# Side-chain replacements in an antibody against ribonuclease VapC

The target was ribonuclease VapC from Actinomycetes: MIVVDGSAAALLFGDADRDSRVLSARRILREDLDWAVPEHWRIEVMSVVRGLSLAGTLSPERAARVVAWLGRVTVLTLPTVPALVRVCELRANLSAYDAAYVAVAESHGLTLVTADARISRSGAARCQIRVIS

The starting binder was an antibody Fv with heavy and light variable domains: VH: QVQLVQSGAEVKKPGSSVKVSCKASGYTGREGTYSWVRQAPGQGLEWMGRIIRNLGIINYAQKFQGRVTITADKSTSTAYMELSSLRSEDTAVYYCARIESRPLPDLFREYWGQGTTVTVSS VL: QSVLTQPPSASGTPGQRVTISCSGSSSNIGALVVNWYQQLPGTAPKLLIYDDDYRSRGVPDRFSGSKSGTSASLAISGLQSEDEADYYCAAEDTIRNAEVFGGGIKLTVL

Folding the sequences together gives this model.
């Protein structure tokens, strides 16, 4: 079981010809199909979709596929209330959204898979982090 | 491997109700979406509704709103569709379908039951 | 009275490429994804294509889906006699808050 953040999940819908991490994400995320996510995960993926759409790098057709996928995908949703003290401890290093992934991964003994190397470089996490590069 | 087995054929009088069951076998605890689709003789597919148990969401097609009730029992892995105030136009084959989507976009699976024939005649 | 419009029939000969069309609106095909179903006589529908162009498990690569605007297409290359079936398009509809189907198209292999 792995914790997957919005940055890693969004790569599944990227253009492999324009971003080499797309192929890495597809390979790494196939290694473990049991995903755990905090409660805000679907909205965070949609926040990434919004950013890509405004930047002109995600077509309306690809955005619609993300919406359809988020509506049907089966993942274990982890509660964030038990993680709030740890999220607060991380406030100097990580946003609350990023800290929630770290906190649920730590408390459940799980690896966090992310495309954001800044989460790993912060040095604040006590869980294993796998960066898609 | 998931298999969907539906309850047997039924003959009903107008004004009565029918409750069709759909049991999933080979399933060991994953949440899923059940959809119900009917097909009248010689006609196309007609979507009736769905239940998304893990989100507590039930949607009905407007045509069936007020006559259809869709439920699911997690302990028995069985979904139910009940249609009330039956008319001759409700004579159809009733299908259940179950959606299981592993996290990757290319691992989507949809399973269909064998269908249940409901005949409404006087 | 299907929300999505399909021609009632199509035909082809073995080895040919056939394209099956589906027309919708901005509230369904234009807003969301399209799925395609095959129904052999006397059997339940089978998912062929989902999310516009993903093939369901076990579906040969000679089946392909595409979408443009409010229209979608299912292409079958290398047509075979076992492809003789009814084909339905389906999409979510944002106004109806429901799944909607095409009327179905009967494909005959001559």
């Amino acid at each position: 079981m792995i914790v997957v953040d919005g940055s890693a999940a969004a790569l599944l819908f990227g253009d492999a010809d324009r971003d080499s991490r797309v192929l890495s994400a597809r390979r790494i995320l196939r290694e473990d199909l049991d995903w755990a996510v905090p409660e805000h995960w679907r909205i965070e993926v949609m926040s990434v979709v919004r950013g890509l759409s405004l930047a002109g790098t995600l077509s309306p057709e690809r955005a619609a596929r993300v919406v359809a996928w988020l509506g049907r995908v089966t993942v274990l949703t982890l509660p964030t209330v038990p993680a709030l003290v740890r999220v607060c401890e991380l406030r100097a290093n990580l946003s609350a959204y990023d800290a929630a992934y770290v906190a649920v991964a730590e408390s459940h003994g799980l690896t966090l898979v992310t495309a954001d190397a800044r989460i790993s470089r912060s040095g604040a996490a006590r869980c294993q982090i796998r960066v898609i590069s | 491997q998931v298999q969907l087995v539906q309850s047997g054929a039924e003959v009903k009088k107008p004004g009565s109700s029918v409750k069709v069951s759909c049991k999933a076998s080979g399933y060991t605890g994953r949440e899923g979406t059940y959809s119900w689709v009917r097909q009248a003789p010689g006609q196309g597919l007609e979507w009736m509704g769905r239940i998304i148990r893990n989100l507590g969401i039930i949607n009905y097609a407007q045509k069936f709103q007020g006559r259809v009730t869709i439920t699911a029992d997690k302990s028995t892995s069985t979904a139910y569709m009940e249609l009330s105030s039956l008319r001759s136009e409700d004579t159809a084959v009733y299908y259940c379908a179950r959606i299981e989507s592993r996290p990757l976009p290319d691992l989507f699976r949809e399973y269909w039951g064998q269908g249940t024939t409901v005949t409404v005649s006087s | 009275q299907s929300v999505l419009t399909q021609p009632p029939s199509a035909s082809g000969t073995p080895g040919q490429r056939v394209t099956i069309s589906c027309s919708g609106s901005s509230s369904n095909i234009g807003a969301l994804v399209v799925n395609w179903y095959q129904q052999l006589p006397g059997t339940a529908p089978k998912l062929l294509i989902y999310d516009d162009d993903y093939r369901s498990r076990g579906v040969p690569d000679r089946f392909s889906g595409s979408k443009s605007g409010t229209s979608a297409s299912l292409a079958i290359s290398g047509l075979q006699s076992e492809d003789e079936a009814d084909y339905y398009c389906a999409a979510e509809d944002t106004i109806r808050n429901a799944e909607v189907f095409g009327g179905g198209i009967k494909l005959t292999v001559l």

The site included helical target residues L12, F13, L29 and R30, neighboring L33 to W35, and a stretch from A64 to T74. Heavy CDR-H3 reached across it, while the light chain met the helix carrying target R65 and R72. Numbering runs sequentially along each chain and follows no antibody scheme.

All structures and changes in binding were computed, and none was checked by experiment. Each mutant was compared with the baseline, meaning the best design up to that point.

## The heavy loops around target L33

Heavy L107, in CDR-H3, rested against target L33 before the replacement L107F. This mutant was a poorer predicted binder. The phenylalanine found no steady contact, although heavy R102 now met L33. The rigid ring probably fitted this spot less well than leucine.

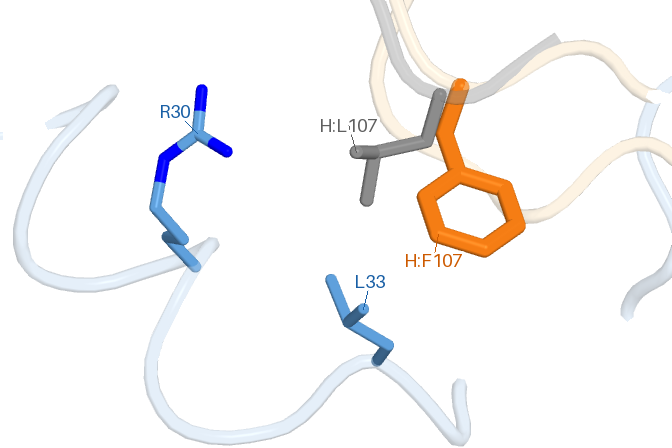
Heavy L107F near target R30 and L33, with the old side chain in gray, the new one in orange and target residues in blue. Throughout, dashed lines are the polar contacts of just the one model drawn; the description keeps to bonds found in a majority of the models.

In CDR-H1, heavy R30N replaced an arginine that formed a salt bridge with target D34. Predicted affinity was essentially unchanged, and the baseline stayed. Asparagine made no lasting contact, so the bridge seemed to contribute little, as is common when water competes for the charges.

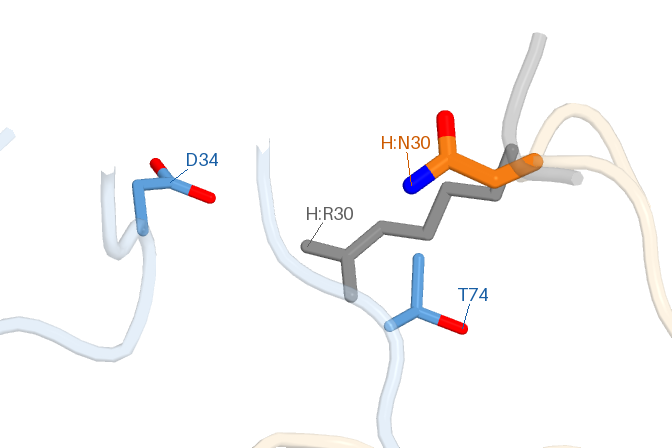
Heavy R30N with target D34 and T74.

Heavy L104, in CDR-H3, lay among target L12, L29, R30, L33 and W35. With L104H, the modelled interface deteriorated. Histidine hydrogen-bonded to the backbone of target R26 and leaned on target R26 and R30, while heavy P105 lost contact with target W69. The new bond apparently could not repay the loss of leucine's hydrophobic packing.

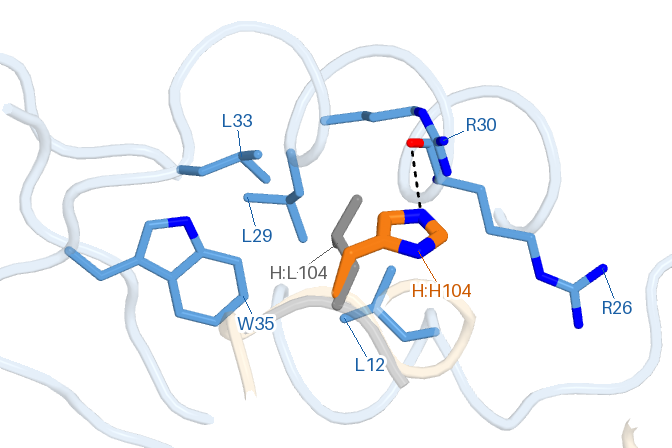
Heavy L104H among target L12, R26, L29, R30, L33 and W35.

Heavy E31G removed a CDR-H1 side chain that only grazed target T74. Predicted binding held level, and the replacement was not kept. Glycine grazed T74 too, suggesting that the glutamate side chain had added little.

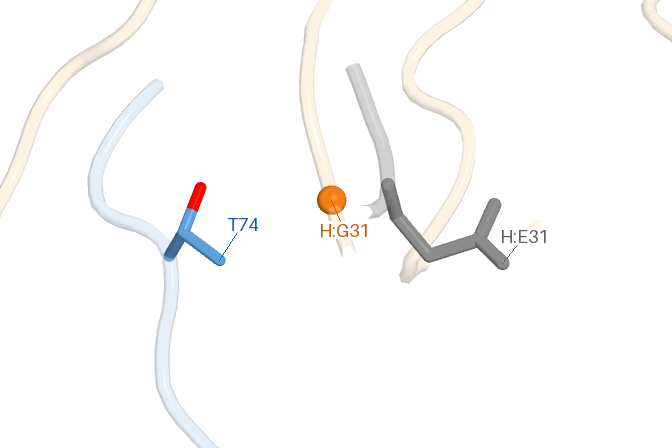
Heavy E31G beside target T74.

Heavy L55D put a negative charge in CDR-H2, where leucine had no stable contact with the target. The mutant was neither a better nor a poorer predicted binder, so leucine stayed. Aspartate also found no partner, probably because the position lay too far from VapC.

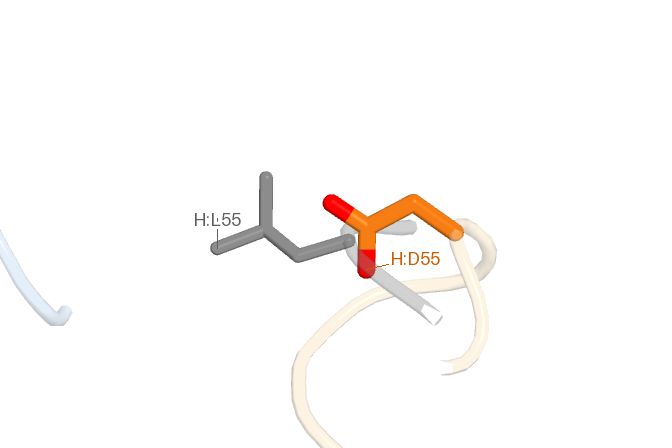
Heavy L55D, with no target residue near enough to be drawn.

## Heavy-chain contacts from target R26 to D34

Heavy D106, in CDR-H3, formed a salt bridge with target R30. The replacement D106W was predicted to boost binding, and this mutant became the baseline. Tryptophan gave up the bridge and lay against target R26, while heavy L107 lost its contact with target L33. A broad aromatic ring can cover an arginine side chain and is easier to strip of water than a carboxylate, which may explain the gain.

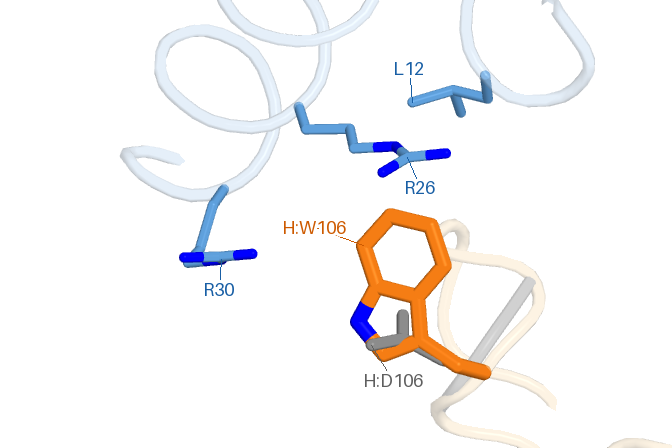
Heavy D106W with target L12, R26 and R30.

On the baseline carrying heavy W106, heavy R30 still paired with target D34, and it was changed by R30Y. Predicted affinity stayed about the same, so arginine remained. Tyrosine hydrogen-bonded to D34 and touched target T74. Since asparagine had also made little difference, the position appeared tolerant of quite different chemistry.

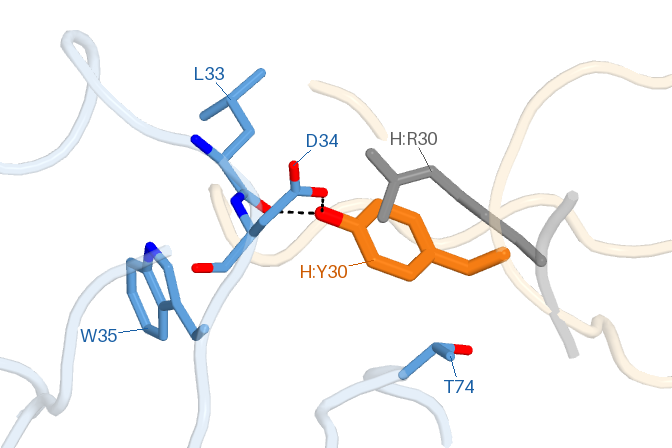
Heavy R30Y near target L33, D34, W35 and T74.

Heavy L104Q placed an amide where leucine contacted target L12, L29, R30 and L33. Predicted affinity decreased sharply. Glutamine made a hydrogen bond to the backbone of L29 but kept none of that packing, and heavy R102 came against L33. As with histidine, a polar group seemed a poor exchange for a nonpolar side chain in this leucine-rich patch.

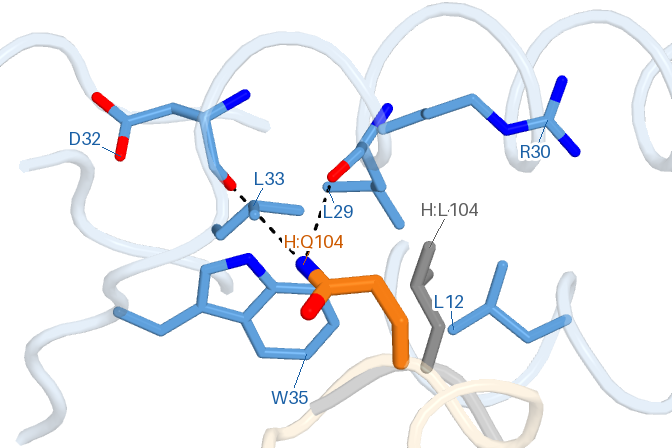
Heavy L104Q among target L12, L29, R30, L33 and W35.

## Along the target helix from R65 to R72

Light V33, in CDR-L1, sat against target R65 and A68. Enlarging it through V33F was predicted to diminish binding greatly. The phenylalanine could not be placed reliably, so its contacts offered no explanation. One possibility was that the space against the helix was too shallow for a ring.

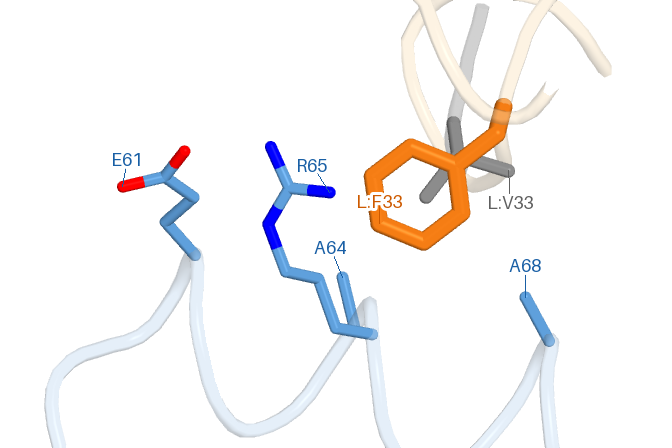
Light V33F beside target E61, A64, R65 and A68.

Heavy P105M replaced the CDR-H3 proline that touched target L12, F13 and W69. The result was a much poorer predicted binder. Methionine kept F13 and W69 but lost L12. Elsewhere, heavy P103 gained contact with target V73, and heavy L107 with target L33. Proline restricts the backbone, so it may have held the loop in shape as well as fitting this hydrophobic surface.

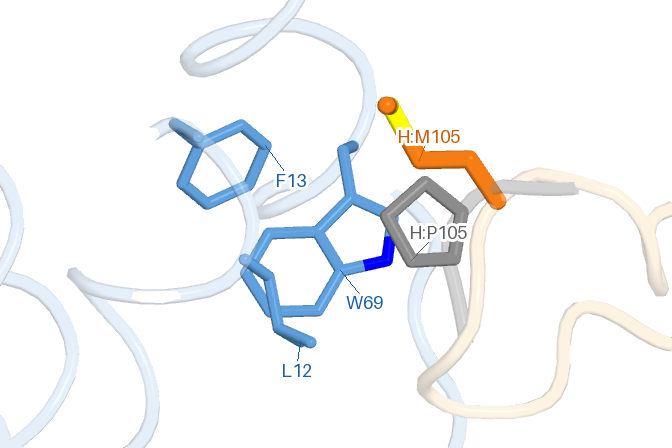
Heavy P105M with target L12, F13 and W69.

Light D51, in CDR-L2, formed a salt bridge with target R72, and D51E lengthened it by one carbon. The modelled interface deteriorated markedly. Glutamate kept the bridge and heavy L107 regained target L33, but heavy S101 stopped packing against R72 and heavy R30 lost its bridge to target D34. The extra reach may have shifted R72 or the seating of the antibody, even though the charge was conserved.

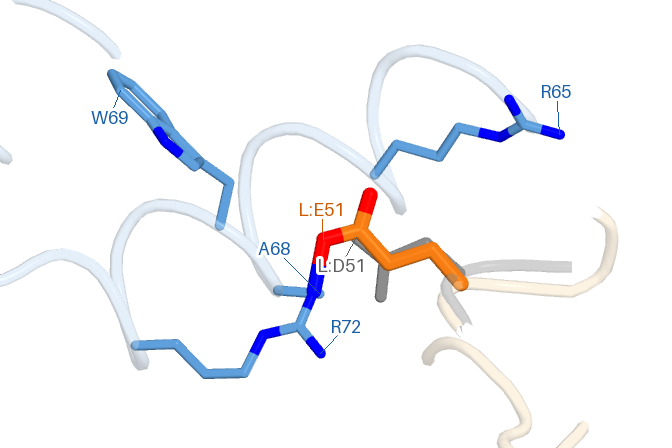
Light D51E near target R65, A68, W69 and R72.

## CDR-H3 beside target R72

Heavy S101 lay against target R72 and shared a backbone-to-backbone hydrogen bond with target T74. With S101L, predicted affinity decreased. Leucine kept that bond, added another backbone hydrogen bond with T74, and touched target W69, R72 and V73. These richer contacts did not explain the decline, though a branched, wholly nonpolar side chain may have been ill suited to the partly polar surroundings.

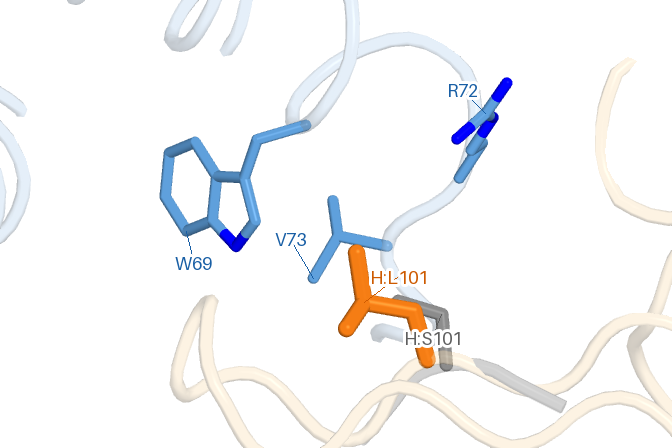
Heavy S101L with target W69, R72 and V73.

Heavy S101Q replaced the same serine, with its contacts to target R72 and T74. The modelled interface improved, and Q101 joined heavy W106 in the baseline. Glutamine packed against target W69, R72 and V73, preserved the backbone bond with T74 and hydrogen-bonded to R72. Heavy I99 also came into contact with R72. Since leucine had reached the same residues, the advantage plausibly came from a polar tip on a flexible side chain.

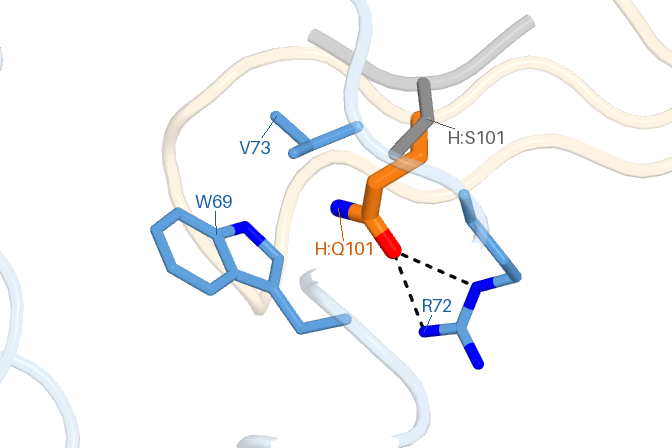
Heavy S101Q with target W69, R72 and V73.

Heavy F108Y added a hydroxyl to a ring that rested on target R72. Predicted binding was about the same, and phenylalanine was retained. Tyrosine still rested on R72. Heavy P103 gained target V73, whereas heavy I99 lost R72 and heavy P105 lost target W69. Either ring seemed able to do the job.

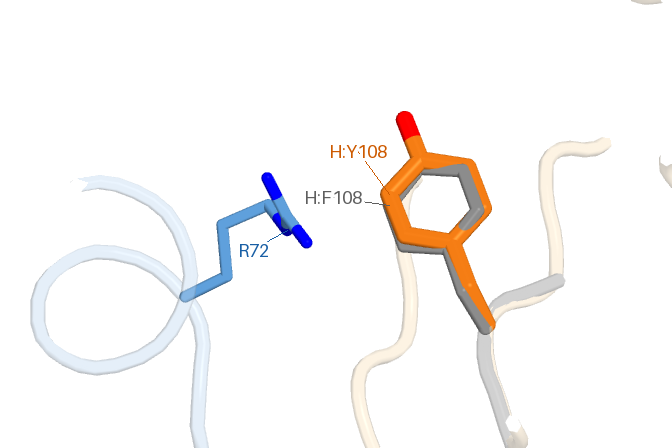
Heavy F108Y against target R72.

Heavy Q101H exchanged the glutamine, which touched target W69, R72 and V73 and bonded to R72 and T74, for histidine. This was predicted to diminish binding. Histidine kept both hydrogen bonds but no longer reached V73, and heavy E31 lost a backbone hydrogen bond with T74 that was present in this baseline. Bonding to R72 was thus apparently not enough, and glutamine's reach and flexibility probably mattered too.

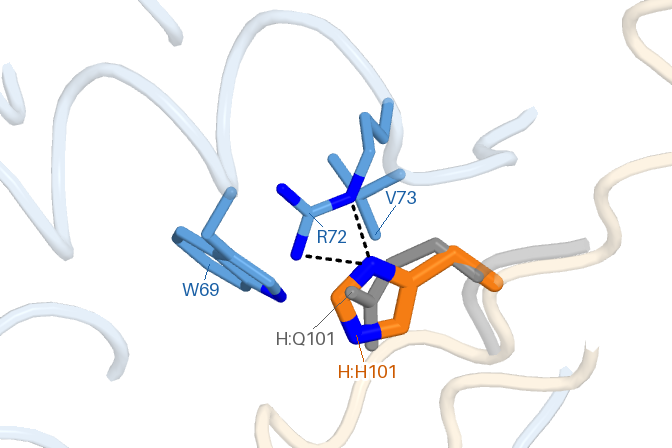
Heavy Q101H with target W69, R72 and V73.

## The whole interface

The best design carried heavy D106W and S101Q: VH: QVQLVQSGAEVKKPGSSVKVSCKASGYTGREGTYSWVRQAPGQGLEWMGRIIRNLGIINYAQKFQGRVTITADKSTSTAYMELSSLRSEDTAVYYCARIEQRPLPWLFREYWGQGTTVTVSS VL: QSVLTQPPSASGTPGQRVTISCSGSSSNIGALVVNWYQQLPGTAPKLLIYDDDYRSRGVPDRFSGSKSGTSASLAISGLQSEDEADYYCAAEDTIRNAEVFGGGIKLTVL

It was a far better predicted binder than the starting antibody, and its interface was modelled with confidence.

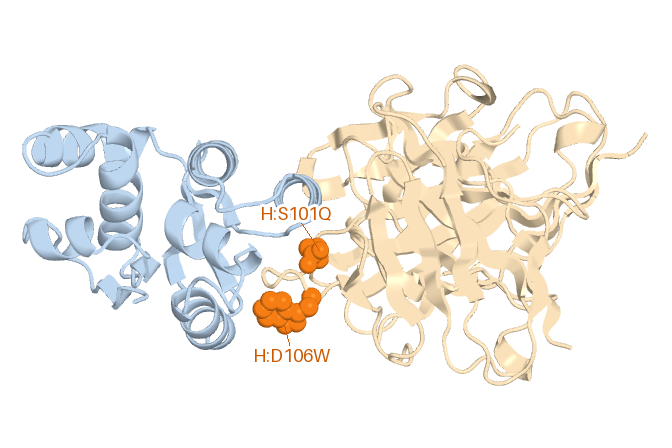
The whole final complex, with the target in pale blue, the binder in pale orange and the changed side chains, heavy Q101 and W106, as orange spheres.

The predictions favored an interface carried by CDR-H3. On the hydrophobic patch around target L12, F13, L29 and L33, they preferred leucine at heavy 104, proline at heavy 105 and leucine at heavy 107, with tryptophan at heavy 106 covering target R26. Around target R72, they favored a flexible, polar glutamine at heavy 101, an aromatic ring at heavy 108 and the short acid aspartate at light 51. A compact valine at light 33 suited the helix nearby. Heavy 30, 31 and 55 were indifferent to the replacements tried.

The predictions argued against polar residues at heavy 104, methionine in place of proline at heavy 105, phenylalanine at light 33 or heavy 107, a longer acid at light 51, and leucine or histidine at heavy 101.